The target is the nickel superoxide dismutase from Shewanella, and the binder is a nanobody, a single antibody domain; residues are numbered sequentially along each chain as shown.

Target sequence: MLAKILSQIDRRAPFATVAAHCDIPCKIYDPITAQLAVLTMIRMVDLLEELPAFESMSSNQQAQFIRLIAEKEQHGHKVKDEIRVIWGDYIKQPQLDSYPELHELVHSIMLLASKAKQHIDRTITIELLEKVNRFAEIFWLSKGIAVYVATSPYPPTEKLVYPKLES

Starting binder sequence: QVQLVESGGGLVQAGGSLRLSCAASGSNAIIVLMGWYRQAPGKQRDFLAVIYNDGDTDYADSVKGRFTISRDNAKNTAYLQMNSLKVEDTAVYYCAASLSIFTDEEYWGQGTQVTVSS

Both the structures and the binding changes described here are computed, not measured: each change reflects how a structure prediction model scores the interface of that variant.

The first mutation is T103I, in CDR3, the third of the binder's three binding loops. It is predicted to improve binding over the parent sequence, meaning the best sequence so far, and so it is carried forward. In the parent sequence, the binder's Thr103 makes no steady contact with the target. Ile103 packs against the target's Arg134, which sits on a helix. A likely reason is that isoleucine offers a larger, fully nonpolar surface to lie along the carbon chain of the arginine.

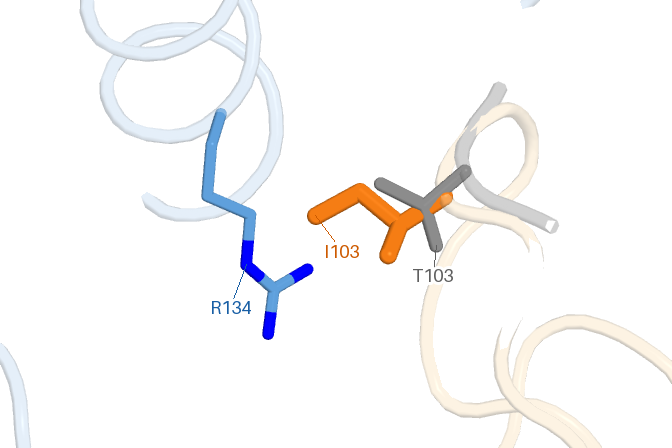
T103I beside the target's Arg134, with the old side chain in gray, the new one in orange and the target in blue. The close-ups each come from a single predicted structure, whose polar contacts are dashed; the discussion ignores those that don't recur across predictions.

Y52M changes a residue in CDR2, the second loop. The variant is a keeper, modelled as binding the target better than its parent sequence, and Met52 joins Ile103 in the new parent. The binder's Tyr52 has no steady partner on the target, while Met52 lightly touches the target's Val147, on a strand, and Lys164, in a loop. Methionine is flexible and nonpolar, which may let it settle against both, but contacts this slight explain only part of the gain.

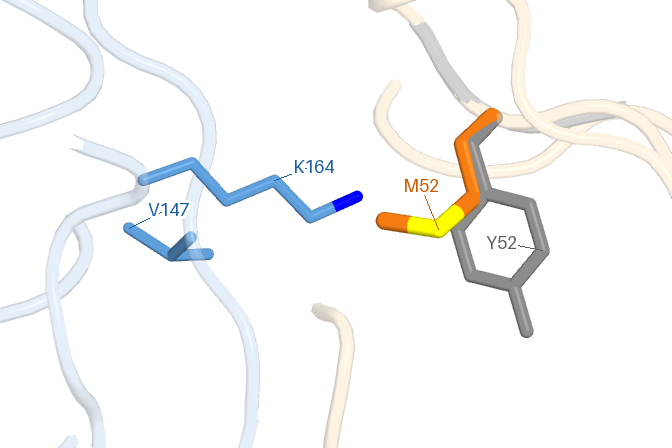
Y52M, with the target's Val147 and Lys164.

I30L swaps one nonpolar side chain for another of the same size in CDR1, the first loop. It is expected to weaken affinity for the target by a large margin, so the parent sequence stands. The binder's Ile30 forms a hydrogen bond to the target's Tyr99 through its backbone and packs against the target's Leu141. Leu30 loses that bond and only grazes both residues. Elsewhere, the binder's Phe102 gains a contact with the target's Glu130. Since size and polarity hardly change, the likely culprit is shape: isoleucine branches right next to the backbone, and leucine one carbon further out.

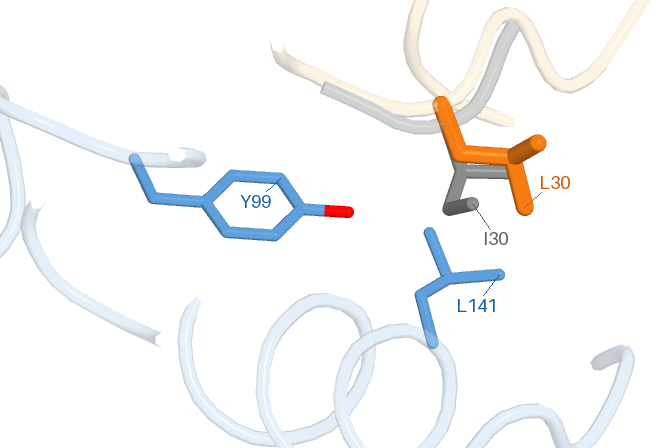
I30L, with the target's Tyr99 and Leu141.

A29F + L99I pairs a mutation in CDR1 with one in CDR3. Predicted binding falls far below that of the parent sequence, and neither mutation is kept. In the parent, the binder's Ala29 packs against the target's Tyr99, and the backbone of the binder's Leu99 hydrogen-bonds to the target's Arg134. The model cannot place the variant with confidence, so its new contacts cannot be read. Phenylalanine is much bulkier than alanine and may crowd its site, but the two mutations came together and the loss cannot be assigned to either.

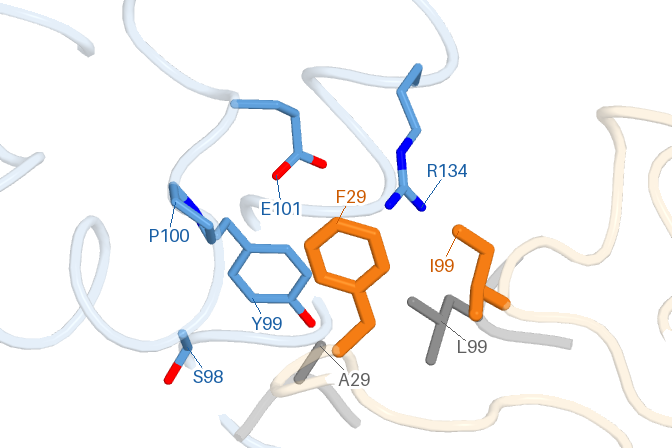
A29F and L99I, with the target's Ser98, Tyr99, Pro100, Glu101 and Arg134.

D56Q replaces an acidic residue in CDR2 with a neutral one of similar character. The variant is dropped, as it is modelled to bind the target less well than the parent sequence. The binder's Asp56 forms a salt bridge with the target's Lys164; Gln56 merely brushes against that lysine. The inference is simple: glutamine is polar but carries no charge, so it cannot replace the attraction between aspartate and lysine.

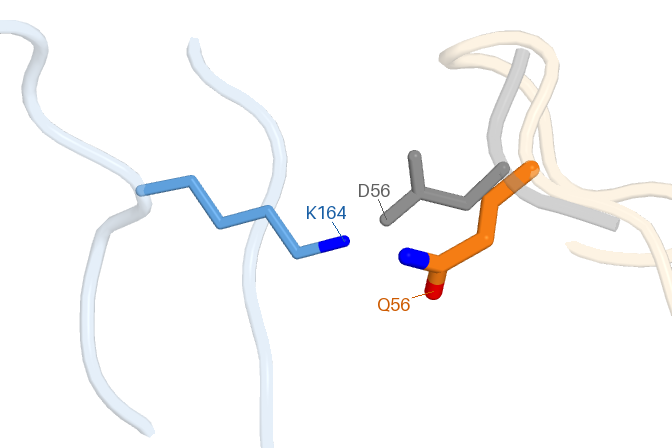
D56Q, with the target's Lys164.

F102Q puts a polar side chain in place of an aromatic one in CDR3. The mutation is predicted to weaken affinity for the target severely, and Phe102 stays. In the parent sequence this phenylalanine has the broadest contact of any binder residue, packing against the target's Asn133, Arg134 and Glu137 on a helix and Val149 and Val161 on strands. Gln102 keeps only Asn133 and Val161, and its side chain gains a hydrogen bond to the backbone of Asn133. The binder also shifts in its pose. One new hydrogen bond probably does not repay the loss of so much nonpolar, aromatic surface.

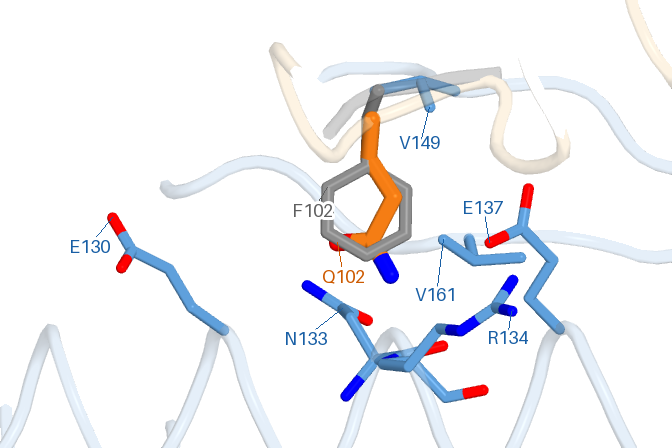
F102Q, with the target's Glu130, Asn133, Arg134, Glu137, Val149 and Val161.

A29W + F102Y again combines CDR1 with CDR3. Computed binding is far below that of the parent sequence, which remains in place. The binder's Trp29 packs against the target's Pro100 instead of Tyr99. Tyr102 keeps Asn133, Val149 and Val161 and adds Glu130, but loses Arg134 and Glu137. The pose shifts, and the binder's Ile30 loses its backbone hydrogen bond to the target's Tyr99. Tryptophan's bulk may be what moves CDR1, yet nothing here separates its effect from that of the added hydroxyl on residue 102.

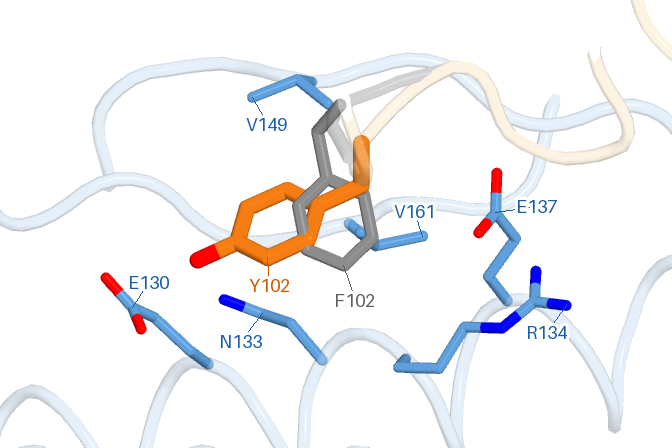
F102Y, with the target's Glu130, Asn133, Arg134, Glu137, Val149 and Val161.

I103D returns to the CDR3 position that now holds isoleucine. This variant is another to drop, since it is predicted to bind worse than the parent sequence. An acid facing the target's Arg134 might look like a natural salt bridge, but the model shows no steady target contact for Asp103. The binder's Phe102 also loses its packing against Arg134 and Glu137. It seems that a short, charged side chain does not make up for the nonpolar surface that isoleucine provides.

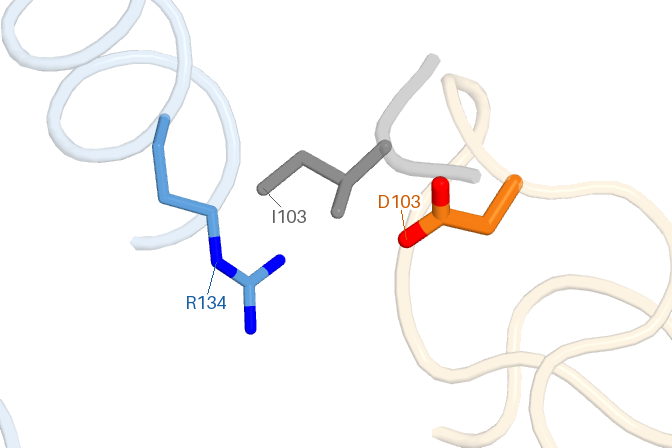
I103D, with the target's Arg134.

N53S + I101Y changes CDR2 and CDR3 together. The pair is expected to weaken affinity for the target greatly, and the parent sequence is unchanged. At position 53 little happens: the binder's Asn53 lightly touches the target's Leu141 and Ala146, and Ser53 lightly touches Ala146 and Val147. Tyr101 retains what Ile101 had, a backbone hydrogen bond to the target's Glu137 and packing against Val147 and Val149. The pose shifts, however. The binder's Ser100 gains packing against Arg134, while Asp54 loses Ala146 and Asp56 loses its salt bridge with Lys164. Tyrosine's extra size could be forcing the shift, though this pair alone cannot show it.

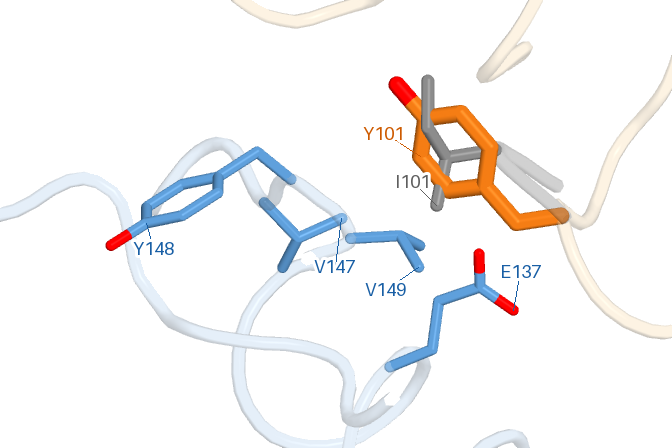
I101Y, with the target's Glu137, Val147, Tyr148 and Val149.

I101L makes a subtler change at the same CDR3 position. Against the parent sequence, predicted binding drops by a large margin, and Ile101 is retained. The contacts do not explain why. Leu101 keeps the backbone hydrogen bond to the target's Glu137 and the packing against Val147 and Val149, and even adds Tyr148. The side chain's different branching may fit less well, but that is only a guess.

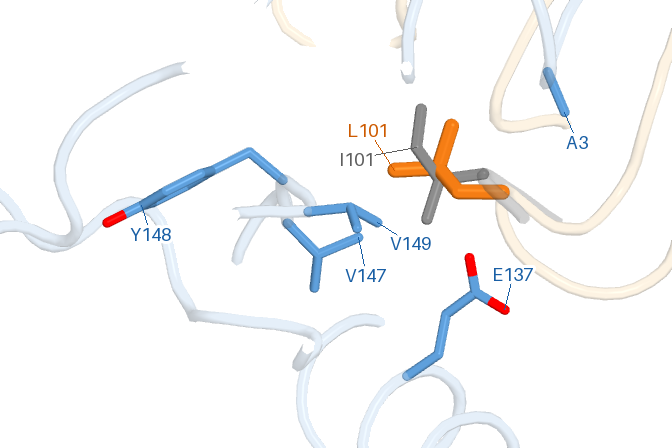
I101L, with the old binder laid onto the new pose and the target's Ala3, Glu137, Val147, Tyr148 and Val149.

I103A trims the CDR3 isoleucine down to a single methyl group. The variant is not kept, being modelled as a weaker binder than the parent sequence. Ala103 no longer has a steady contact with the target, and the binder's Phe102 loses its packing against the target's Arg134, although Ile101 gains Tyr148. Alanine is nonpolar but small, so it probably cannot reach the arginine as isoleucine does.

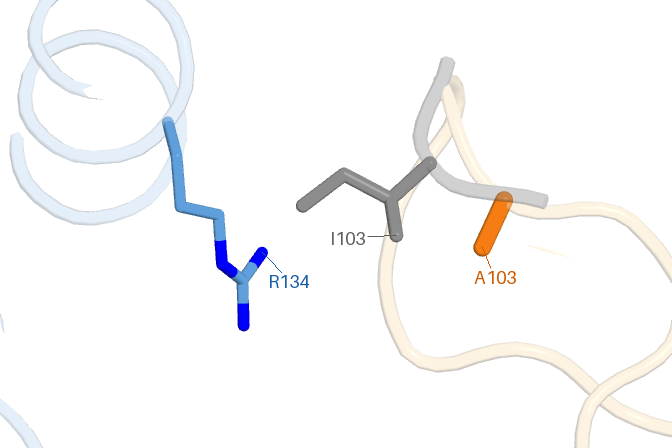
I103A, with the target's Arg134.

I101Y now appears alone, without N53S. By itself it is predicted to weaken affinity for the target greatly, and it is set aside. The model gives no trustworthy placement for this variant, so the fate of Ile101's contacts with the target's Glu137, Val147 and Val149 is unknown. The result does clarify the earlier pair: tyrosine at 101 is enough to cause a large predicted loss without any help from Ser53. Its bulk remains the plausible reason.

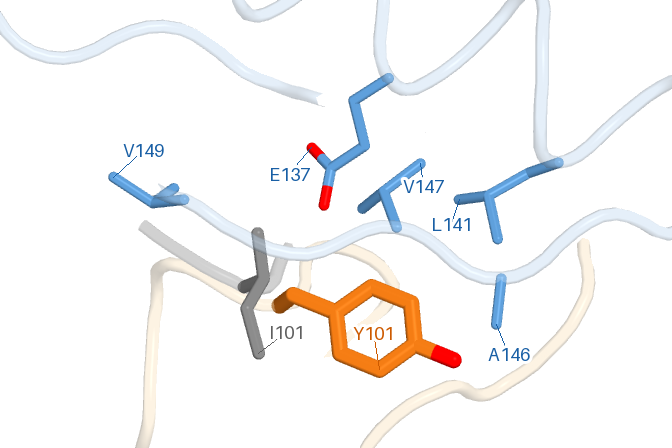
I101Y, with the target's Glu137, Leu141, Ala146, Val147 and Val149.

A29T makes a modest change in CDR1, adding a hydroxyl and a little size. Predicted binding is lower than for the parent sequence, so Ala29 stays. The binder's Thr29 still packs against the target's Tyr99, and its side chain gains a hydrogen bond to the backbone of Ser98. At the same time, the neighboring Ile30 loses its backbone hydrogen bond to Tyr99. The new bond may come at the expense of the old one, with no net benefit.

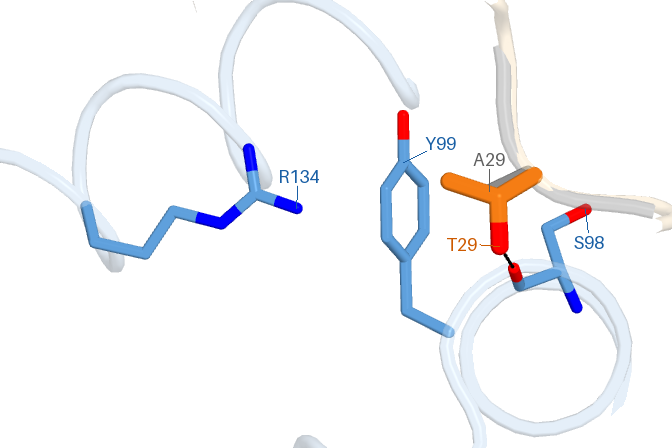
A29T, with the old binder laid onto the new pose and the target's Ser98, Tyr99 and Arg134.

I30V + I103L alters two nonpolar residues, one in CDR1 and one in CDR3. The variant is a keeper, predicted to bind the target better than its parent sequence, and both mutations are carried forward. The binder's Val30 preserves everything Ile30 did: the backbone hydrogen bond to the target's Tyr99 and the packing against Leu141. Leu103 still packs against Arg134 and now reaches Glu130 as well. That added reach may account for the gain, but the mutations were not tested apart.

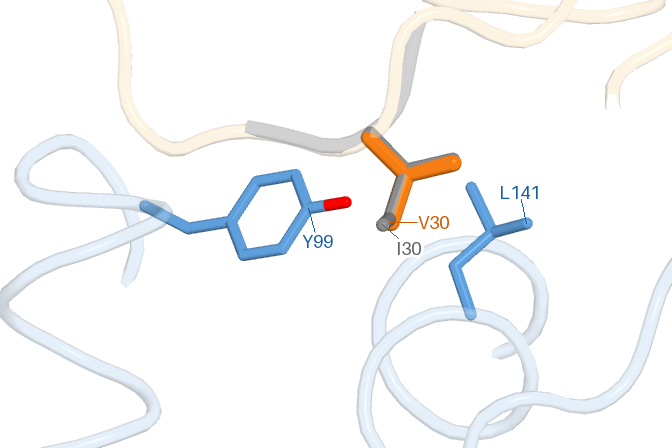
I30V, with the target's Tyr99 and Leu141.

I101Q places a polar side chain at the CDR3 position, on the parent that now carries Val30 and Leu103. It is expected to weaken affinity for the target by a large margin, and the parent sequence holds. Gln101 keeps the backbone hydrogen bond to the target's Glu137 and the packing against Val147, and its side chain adds a hydrogen bond to Val147's backbone. Elsewhere, the binder's Asn28 loses a backbone hydrogen bond to Ser98, and Leu103 loses Glu130. Placing a polar group against valine is probably costly, even with a hydrogen bond gained.

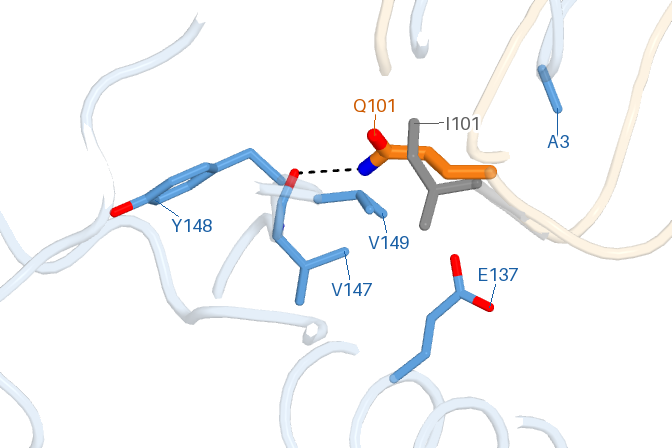
I101Q, with the old binder laid onto the new pose and the target's Ala3, Glu137, Val147, Tyr148 and Val149.

The best sequence overall is therefore the one carrying I30V, Y52M and T103L relative to the start, and it is predicted to bind far better than the starting binder.

Final binder sequence: QVQLVESGGGLVQAGGSLRLSCAASGSNAVIVLMGWYRQAPGKQRDFLAVIMNDGDTDYADSVKGRFTISRDNAKNTAYLQMNSLKVEDTAVYYCAASLSIFLDEEYWGQGTQVTVSS

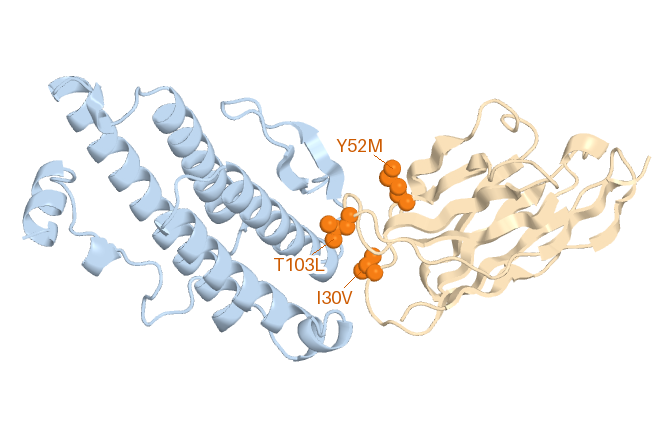
The whole final complex, with the target in pale blue, the binder in pale orange and the side chains that differ from the start as orange spheres.

Taken together, the predictions favor a binder whose CDR3 presents a nonpolar surface to the target's helix and strands. Position 102 calls for a large aromatic: phenylalanine spans Asn133, Arg134, Glu137, Val149 and Val161, and glutamine is a poor substitute. Tyrosine there was seen only alongside another mutation, so it remains unjudged. Position 101 favors isoleucine specifically, since leucine, tyrosine and glutamine all cost a great deal, even when most contacts survive. Position 103 wants a nonpolar side chain long enough to lie on Arg134. Isoleucine does better than threonine, alanine or aspartate, and leucine is at least compatible.

In CDR1, position 29 favors small alanine. Threonine is worse, and the larger aromatics failed only in combinations. Position 30 suits isoleucine or valine, both branched beside the backbone, and not leucine. In CDR2, aspartate at 56 supplies a negative charge for Lys164 that glutamine cannot. Asp54 pairs with the same lysine and looks worth keeping, though it was never varied. Methionine is preferred to tyrosine at 52, for reasons the contacts only partly show.

What to avoid is polarity or extra bulk where the binder's nonpolar residues already fit closely, and the assumption that a new hydrogen bond is always a gain. At positions 29, 101 and 102, variants that gained one were still predicted to bind worse.